# Side-chain replacements in a minibinder against a bacterial PTS EIIB domain

The site on this bacterial PTS EIIB type-2 domain-containing protein poses a mixed chemical problem. Oily leucines and methionines lie between a stretch rich in glycine and serine and a group of charged side chains, and any polar group that a binder covers must give up its water.

Target sequence: MKVSKIMCACGSGLGSSLMVEMNIQDVLKKMGIEGISVSHSTTSDVKPGAADLFVVGRDLADFIKDVPEEQIIVLQNIIDKNELEEKLREKNIEA

Starting minibinder, 82 residues: SINMNKRRYKILKVKVKALAKKAESFDDAKIHRAITIAFEIFDTLEILFKAYGKRPSKRDERRIMSLLNELRDMVIFFNARL

Predicted starting complex, target first:
Amino acid sequence: MKVSKIMCACGSGLGSSLMVEMNIQDVLKKMGIEGISVSHSTTSDVKPGAADLFVVGRDLADFIKDVPEEQIIVLQNIIDKNELEEKLREKNIEA
Amino acid sequence: SINMNKRRYKILKVKVKALAKKAESFDDAKIHRAITIAFEIFDTLEILFKAYGKRPSKRDERRIMSLLNELRDMVIFFNARL
Repeated sequence: MKVSKIMCACGSGLGSSLMVEMNIQDVLKKMGIEGISVSHSTTSDVKPGAADLFVVGRDLADFIKDVPEEQIIVLQNIIDKNELEEKLREKNIEA
Repeated sequence: SINMNKRRYKILKVKVKALAKKAESFDDAKIHRAITIAFEIFDTLEILFKAYGKRPSKRDERRIMSLLNELRDMVIFFNARL
């Protein structure tokens, strides 16, 4: 899938969202992918068209509406970089 | 309980202080911002402990526990990077 913007969010707070953002940037670099904007946001900003891909914690999964399932990654453990990498690779991301 | 949560606060603060000292040798603006956020969470918890006293409501206790859980996750994150 073509991705220009990734947005991450979790209900735990700003610190947790920043950690997920940093882990996404690490994984994209490991995958050799450049040119993707990564940001963290609040629950209210997670809506259709706000990004090409949404990476969210389990606590937010039920609150995401009207976003196609193919555009959502739900992390069971938001600090698990291996889970994140596996799920990002499954999307076959192209910048 | 409030006493268990105050013990968690003390343990986590010791760990973050040690990680902050270790981070002084790293030139990474995002790590330093994350550590700043961690200390802001500790300040928030001190305010909540003072405001709620010995018997916080269930809602207030959930808020305290959520902040403590976020700090725990931040300690794990810092340990993996520092």

Every structure and outcome here is computed, and none is measured. Each trial alters the baseline, meaning the best design so far, and its replacements carry forward only if they improve on it. All replacements are in the binder.

## Trial 1: Asp73Leu and Arg81Trp

On binder helix 3, Asp73 touches target Ile79, while Arg81 rests on target Met22 and forms a salt bridge with target Asp26, near target Lys81. Are Asp73Leu and Arg81Trp expected to increase affinity?

Prediction: No; a decrease is expected. The variant has no reliable bound pose. Losing the salt bridge may contribute, but neither replacement is tested alone.

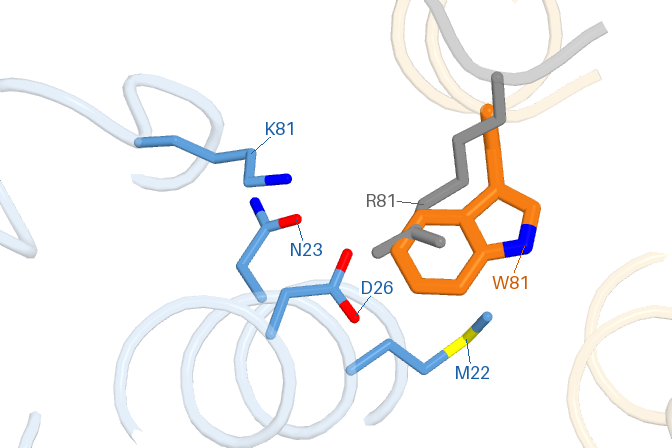
Arg81Trp beside target Met22, Asp26 and Lys81, with the old side chain gray, the new one orange and target residues blue. The close-ups each come from a single predicted structure, whose polar contacts are dashed; the description keeps to bonds found in a majority of the models.

## Trial 2: Ala34Leu and Ile41Tyr

On binder helix 2, Ala34 grazes target Leu18, and Ile41 makes no lasting contact. If the baseline acquires Ala34Leu and Ile41Tyr, which way does predicted binding move?

Prediction: Upward, most likely, and by a lot. This becomes the baseline. Leu34 nestles against target Gly15, Leu18 and Met19, and Tyr41 hydrogen-bonds to the backbone of target Gly15. Binder Glu70 also gains contact with target Ser12 and Gly15. Leucine plausibly fills hydrophobic space that alanine leaves empty, though this trial cannot divide the credit.

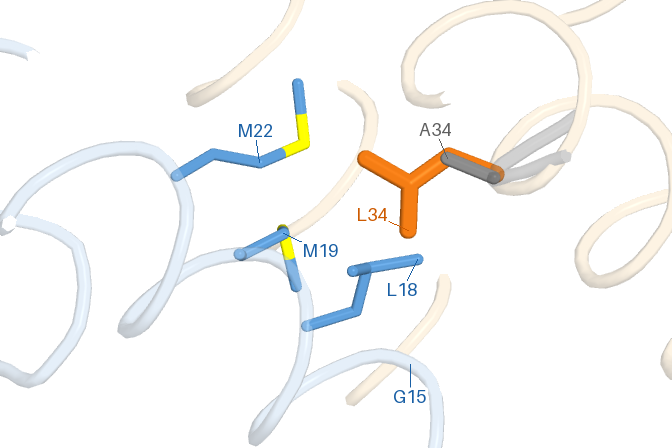
Ala34Leu beside target Gly15, Leu18, Met19 and Met22.

## Trial 3: Phe77Thr and Arg81Met

Phe77, on binder helix 3, lies across target Met19, Met22 and Asn23, and binder Arg81 pairs with target Asp26. How do Phe77Thr and Arg81Met rate: helpful, harmful or neutral?

Prediction: Very harmful to modelled binding. No dependable pose emerges. Removing both a broad aromatic surface and a salt bridge probably leaves this end of the helix poorly anchored.

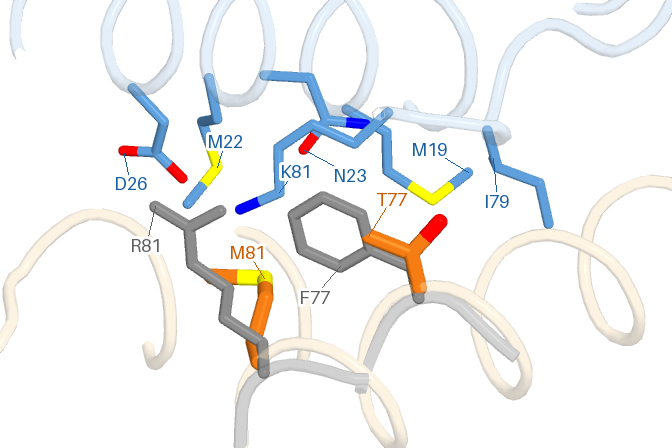
Phe77Thr and Arg81Met, overlaid on the baseline pose, with target Met19, Met22 and Asp26.

## Trial 4: Glu70Tyr and Phe77His

Glu70, on binder helix 3, hydrogen-bonds to the backbone of target Gly15 and Ser16, while binder Phe77 covers target Met19, Met22 and Asn23. Do Glu70Tyr and Phe77His raise, lower or preserve predicted binding?

Prediction: They lower it sharply. Tyr70 touches target Gly15 and Met19 without the backbone bonds, and His77 keeps the methionines but loses target Asn23. Binder Ile37, Tyr41 and Met74 also lose contacts. Tyrosine likely cannot mimic a carboxylate at the start of the target helix, and histidine is more polar than phenylalanine.

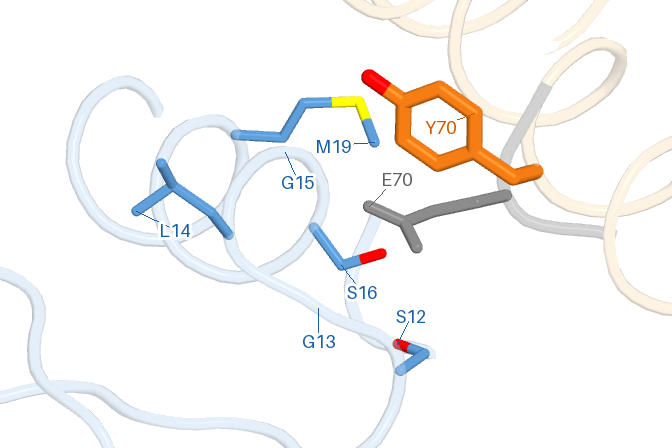
Glu70Tyr beside target Ser12, Gly15, Ser16 and Met19.

## Trial 5: Met74Val and Phe77Asp

Met74, on binder helix 3, meets target Gly15 and Met19, a turn away from Phe77 on the target's methionines. If we make Met74Val and Phe77Asp, do we lose affinity?

Prediction: Yes, computed affinity falls steeply. The variant cannot be placed with confidence. Valine has less reach than methionine, and aspartate would bring a charge against oily side chains, so either could be responsible.

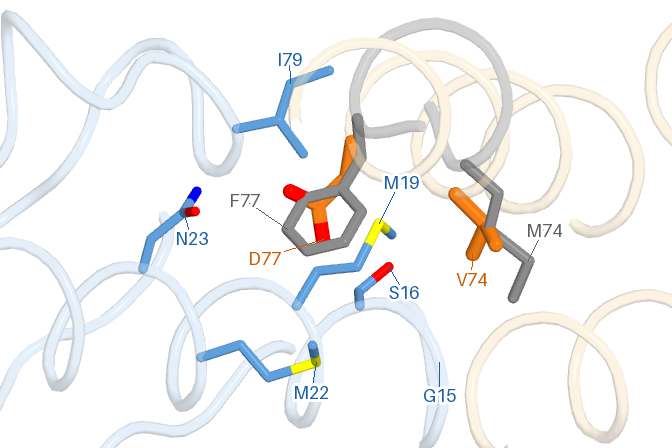
Met74Val and Phe77Asp, overlaid on the baseline pose, with target Gly15, Met19 and Met22.

## Trial 6: Glu70Val and Asp73Phe

Binder Glu70 bonds to the backbone of target Gly15 and Ser16, and binder Asp73 touches target Ile79. Would swapping the baseline for the Glu70Val and Asp73Phe variant improve our hit?

Prediction: No, a large setback is expected. The bound arrangement is uncertain. Valine's side chain cannot accept hydrogen bonds, a likely cost, and the bulk of Phe73 may add to it.

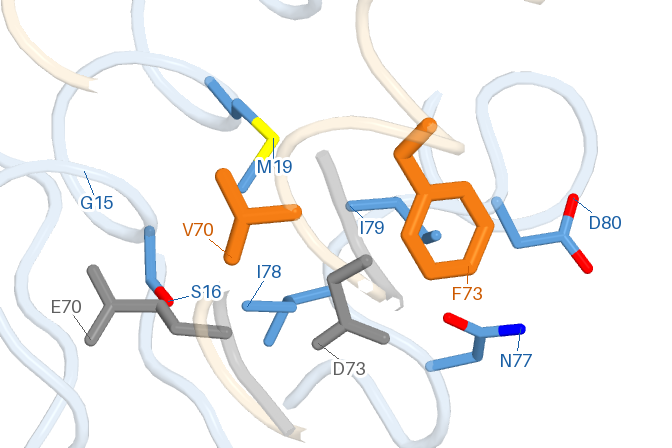
Glu70Val and Asp73Phe, overlaid on the baseline pose, with target Gly15, Ser16, Ile78 and Ile79.

## Trial 7: Arg33Leu and Ile37Asn

On binder helix 2, Arg33 leans on target Leu18 and Ile37 on target Leu14. Are Arg33Leu and Ile37Asn expected to increase affinity?

Prediction: No; a large decrease is expected. Leu33 still reaches target Leu18, but Asn37 only brushes target Leu14 and Gly15. Binder Tyr41 and Glu70 lose their hydrogen bonds to target Gly15. A polar amide is probably a poor partner for leucine and may unsettle its neighbours, though Arg33Leu could share the blame.

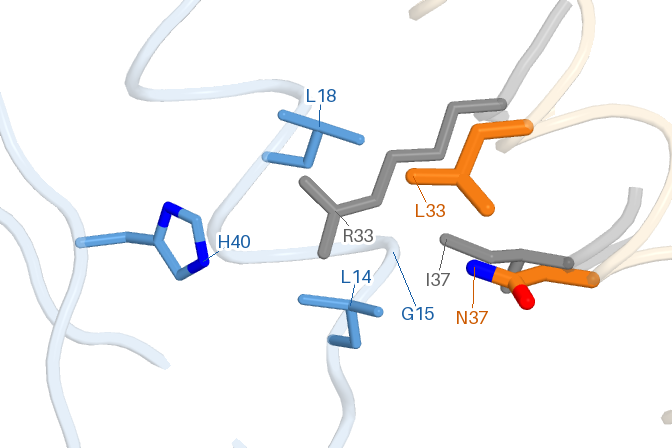
Arg33Leu and Ile37Asn beside target Leu14, Gly15 and Leu18.

## Trial 8: Ile31Glu and Arg81Glu

Ile31, on binder helix 2, skims target Met22. Binder Arg81 touches that methionine and pairs with target Asp26, near target Lys81. If the baseline acquires Ile31Glu and Arg81Glu, which way does predicted binding move?

Prediction: Downward, most likely. Glu31 remains a marginal contact. Glu81 forms a salt bridge with target Lys81 but sits near the negative target Asp26 and leaves target Met22. Binder Glu70 fits less closely against target Gly15. The charge reversal seems to trade one repulsion for another while sacrificing packing.

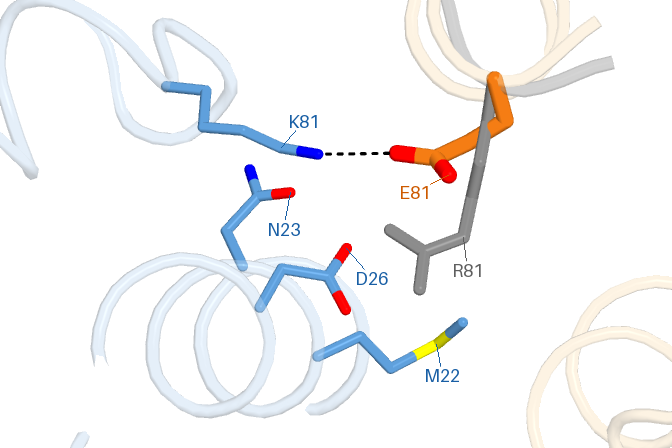
Arg81Glu beside target Met22, Asp26 and Lys81.

## Trial 9: Asp73Val and Met74Gln

Binder Asp73 contacts target Ile79, and binder Met74 lies against target Gly15 and Met19. How do Asp73Val and Met74Gln rate: helpful, harmful or neutral?

Prediction: Strongly harmful to computed binding. Val73 keeps target Ile79, but Gln74 hardly reaches target Met19, and binder Tyr41 and Glu70 no longer bond to target Gly15. Glutamine is close to methionine in size, which suggests that position 74 needs nonpolar character.

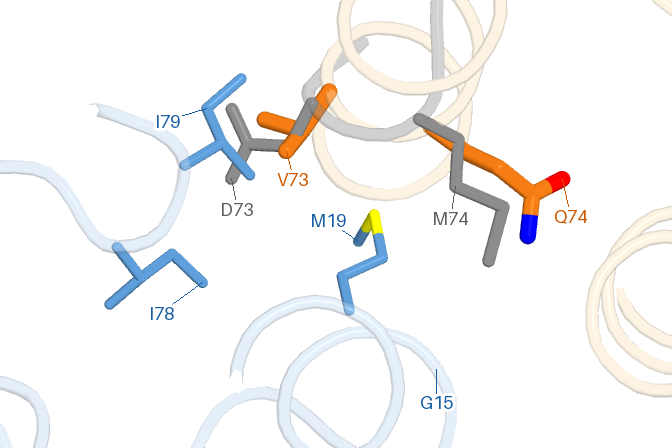
Asp73Val and Met74Gln beside target Gly15, Met19 and Ile79.

## Trial 10: Arg33Glu and Arg63Glu

Binder Arg33 rests on target Leu18, while Arg63, on binder helix 3, has no consistent target partner. Do Arg33Glu and Arg63Glu raise, lower or preserve predicted binding?

Prediction: They roughly preserve it, and the baseline stays. Glu33 still meets target Leu18, and Glu63 stays free of the target. The contact at position 33 probably uses the side chain's carbon stem, which either charge can supply.

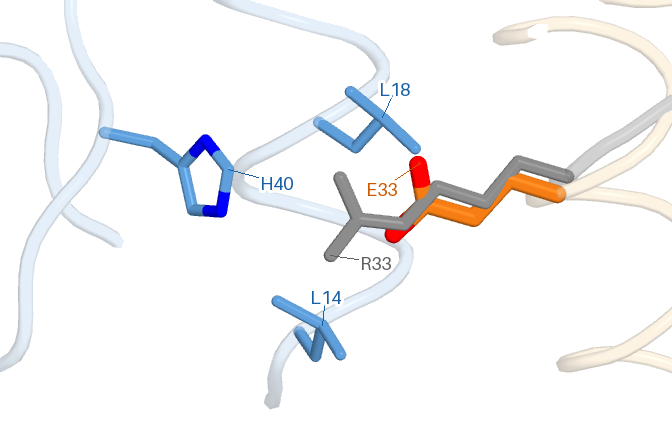
Arg33Glu beside target Leu14, Leu18 and His40.

## Trial 11: Leu19Asn and Glu61Tyr

Neither Leu19, on binder helix 1, nor Glu61, on binder helix 3, keeps contact with the target. If we make Leu19Asn and Glu61Tyr, do we lose affinity?

Prediction: No, modelled affinity is about the same, and neither replacement is adopted. The new side chains also make no lasting contact, which likely explains the indifference.

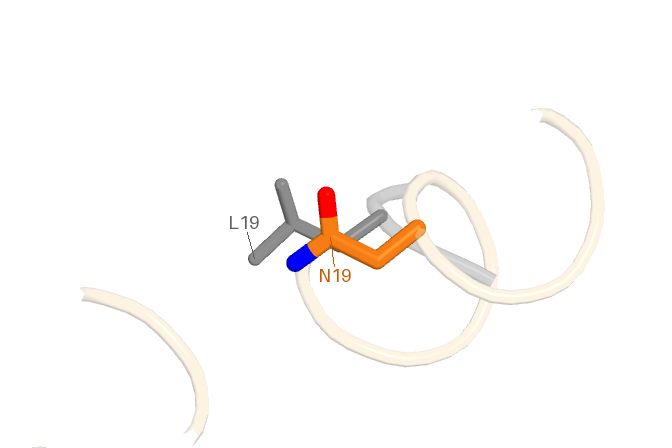
Leu19Asn in the binder, with no target residue near enough to draw.

## Trial 12: Lys30Tyr and Tyr41Phe

Lys30, on binder helix 2, forms a salt bridge with target Glu21, hydrogen-bonds to target Gln25 and touches target Met22. Binder Tyr41 bonds to target Gly15. Would swapping the baseline for the Lys30Tyr and Tyr41Phe variant improve our hit?

Prediction: No, a major setback is predicted. Tyr30 lies against target Leu18, Glu21 and Met22 without lysine's polar bonds. Phe41 has no stable contact, and binder Glu70 loses packing against target Gly15. The new ring contacts apparently fail to repay the lost polar interactions.

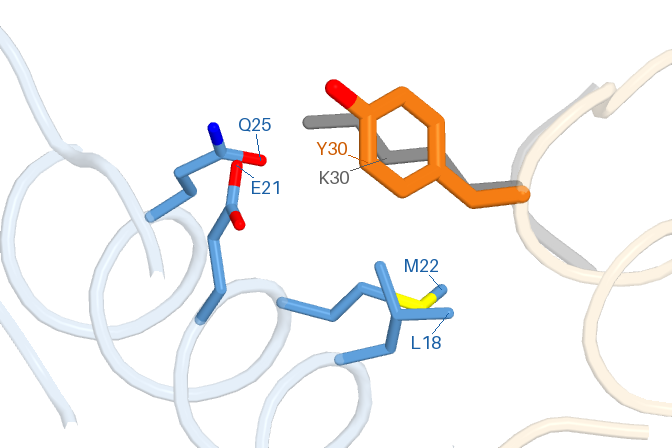
Lys30Tyr beside target Leu18, Glu21, Met22 and Gln25.

## Trial 13: Ile35Phe and Tyr41Asn

On binder helix 2, Ile35 has no regular target contact, and Tyr41 bonds to the backbone of target Gly15. Are Ile35Phe and Tyr41Asn expected to increase affinity?

Prediction: Yes, an increase is expected, and both join Leu34 in the baseline. Neither new residue holds on to the target, and binder Glu70 loses its packing against target Ser12, so the contacts do not explain the gain. Tyr41's hydrogen bond appears dispensable, which points toward Lys30Tyr as the likelier problem in trial 12.

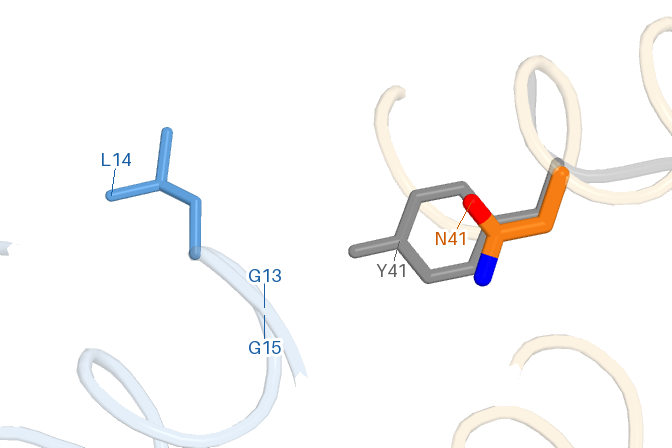
Tyr41Asn beside target Gly13, Leu14 and Gly15.

## Trial 14: Asp28Ile and Asp73Tyr

Asp28, in a binder loop, just reaches target Met22, and binder Asp73 touches target Ile79. If the baseline acquires Asp28Ile and Asp73Tyr, which way does predicted binding move?

Prediction: Downward, most likely. Ile28 makes no lasting contact, Tyr73 spans target Ile78 and Ile79, and binder Arg81 gains a hydrogen bond to target Asn23. These contacts leave the decline unexplained. Possibly the loop aspartate helps the binder's own fold.

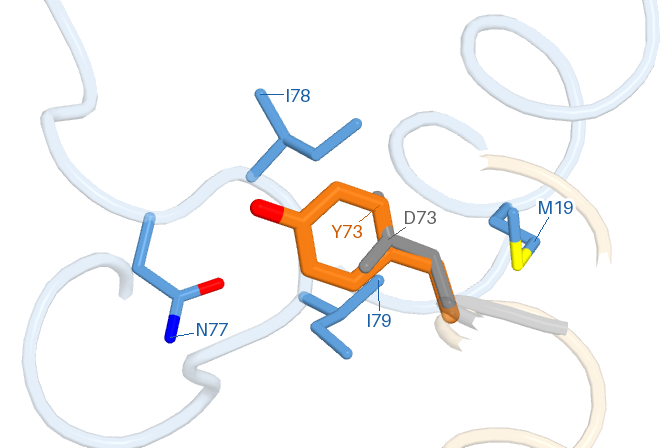
Asp73Tyr beside target Met19, Ile78 and Ile79.

## Trial 15: Asp73Ser and Phe77Tyr

Binder Asp73 sits against target Ile79, and binder Phe77 against target Met19, Met22 and Asn23. How do Asp73Ser and Phe77Tyr rate: helpful, harmful or neutral?

Prediction: Harmful, with a large predicted loss. Ser73 retains target Ile79, and Tyr77 retains the methionines but not target Asn23. Binder Leu34 gains target Met22, while binder Lys30 loses target Leu18 and binder Met74 loses target Gly15. The ring's added hydroxyl may shift a close fit, although serine's share is unknown.

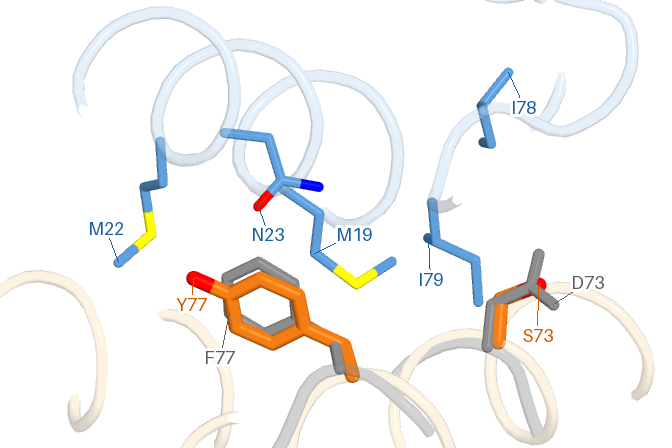
Asp73Ser and Phe77Tyr beside target Met19, Met22, Asn23 and Ile79.

## Trial 16: Asn3Arg and Glu70Asp

Asn3, on binder helix 1, has no regular target partner, whereas binder Glu70 hydrogen-bonds to target Gly15 and Ser16. Do Asn3Arg and Glu70Asp raise, lower or preserve predicted binding?

Prediction: They lower it. Asp70 touches target Ser12 but loses the hydrogen bonds, and binder Met74 leaves target Gly15. Aspartate has the same charge and is one carbon shorter, so reach probably matters here.

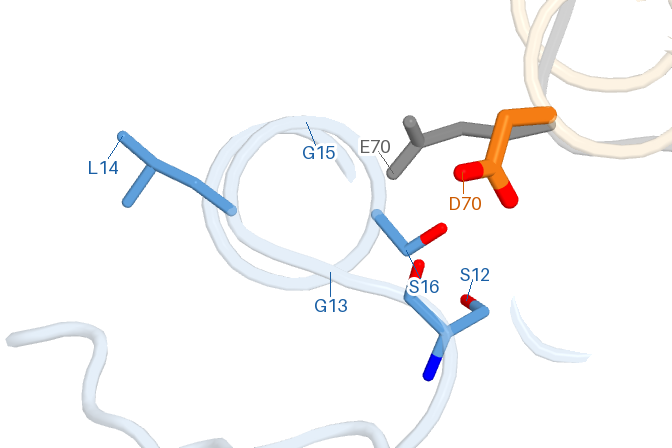
Glu70Asp beside target Ser12, Gly15 and Ser16.

## Trial 17: Ser66Thr and Phe77Gln

On binder helix 3, Ser66 grazes target Ser12, and Phe77 covers target Met19, Met22 and Asn23. If we make Ser66Thr and Phe77Gln, do we lose affinity?

Prediction: Yes, predicted affinity falls greatly. Thr66 settles against target Ser12. Gln77 touches target Met19 and hydrogen-bonds to target Asn23 but gives up target Met22. Binder Leu34 picks up that methionine, and binder Arg81 also bonds to target Asn23. These additions seem a poor substitute for the phenyl ring.

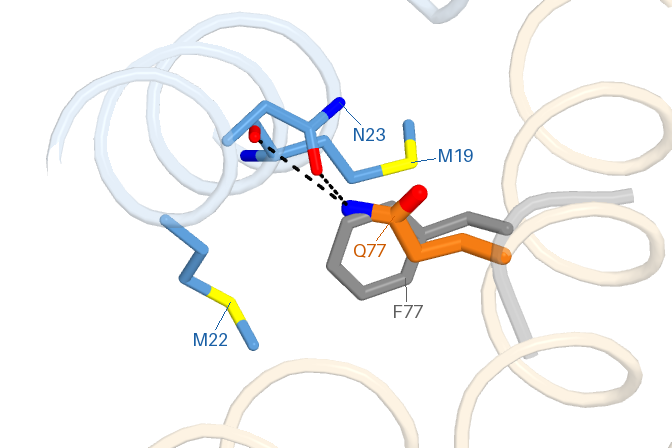
Phe77Gln beside target Met19, Met22 and Asn23.

## Trial 18: Arg33Glu and Asp73Leu

Binder Arg33 touches target Leu18, and binder Asp73 touches target Ile79. Would swapping the baseline for the Arg33Glu and Asp73Leu variant improve our hit?

Prediction: No, a lateral change is expected, and the baseline stays. Glu33 keeps target Leu18, and Leu73 reaches target Ile78 and Ile79 without evident benefit. Since leucine is tolerated here, Arg81Trp is the likelier cause of the decline in trial 1.

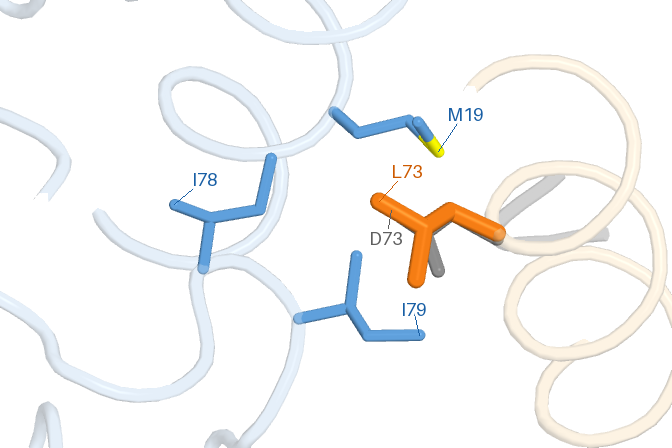
Asp73Leu beside target Met19, Ile78 and Ile79.

## What this target wants from a binder

The best design comes from trial 13 and differs from the start by Ala34Leu, Ile35Phe and Ile41Asn. It is predicted to bind far better than the start, with a confidently modelled interface.

Final sequence: SINMNKRRYKILKVKVKALAKKAESFDDAKIHRLFTIAFENFDTLEILFKAYGKRPSKRDERRIMSLLNELRDMVIFFNARL

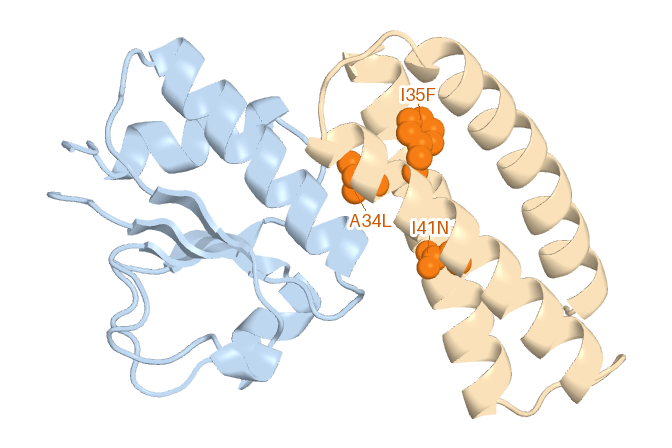
The final complex, with the target pale blue, the binder pale orange and side chains that differ from the start as orange spheres.

The predictions favor a nonpolar centre built from binder helices 2 and 3. Binder Leu34, Ile37, Met74 and Phe77 cover target Leu14, Gly15, Leu18, Met19 and Met22, flanked by binder Ile31 on target Met22 and binder Ile76 on target Ile79. Every variant that replaces Ile37, Met74 or Phe77 fares much worse, even with tyrosine at 77.

Around that centre, they favor well-placed polar groups on the binder: glutamate at 70, long enough to reach the backbone of target Gly15 and Ser16; lysine at 30 for target Glu21 and Gln25; and arginine at 81 for target Asp26. Binder position 33 accepts either charge, and 73 accepts aspartate or leucine. Binder Phe35 and Asn41 are favored together, for reasons the contacts do not reveal.

Because the replacements come in pairs, each preference is an inference. The predictions argue against making the centre smaller or more polar, shortening the glutamate, or trading the charged partners for aromatic bulk.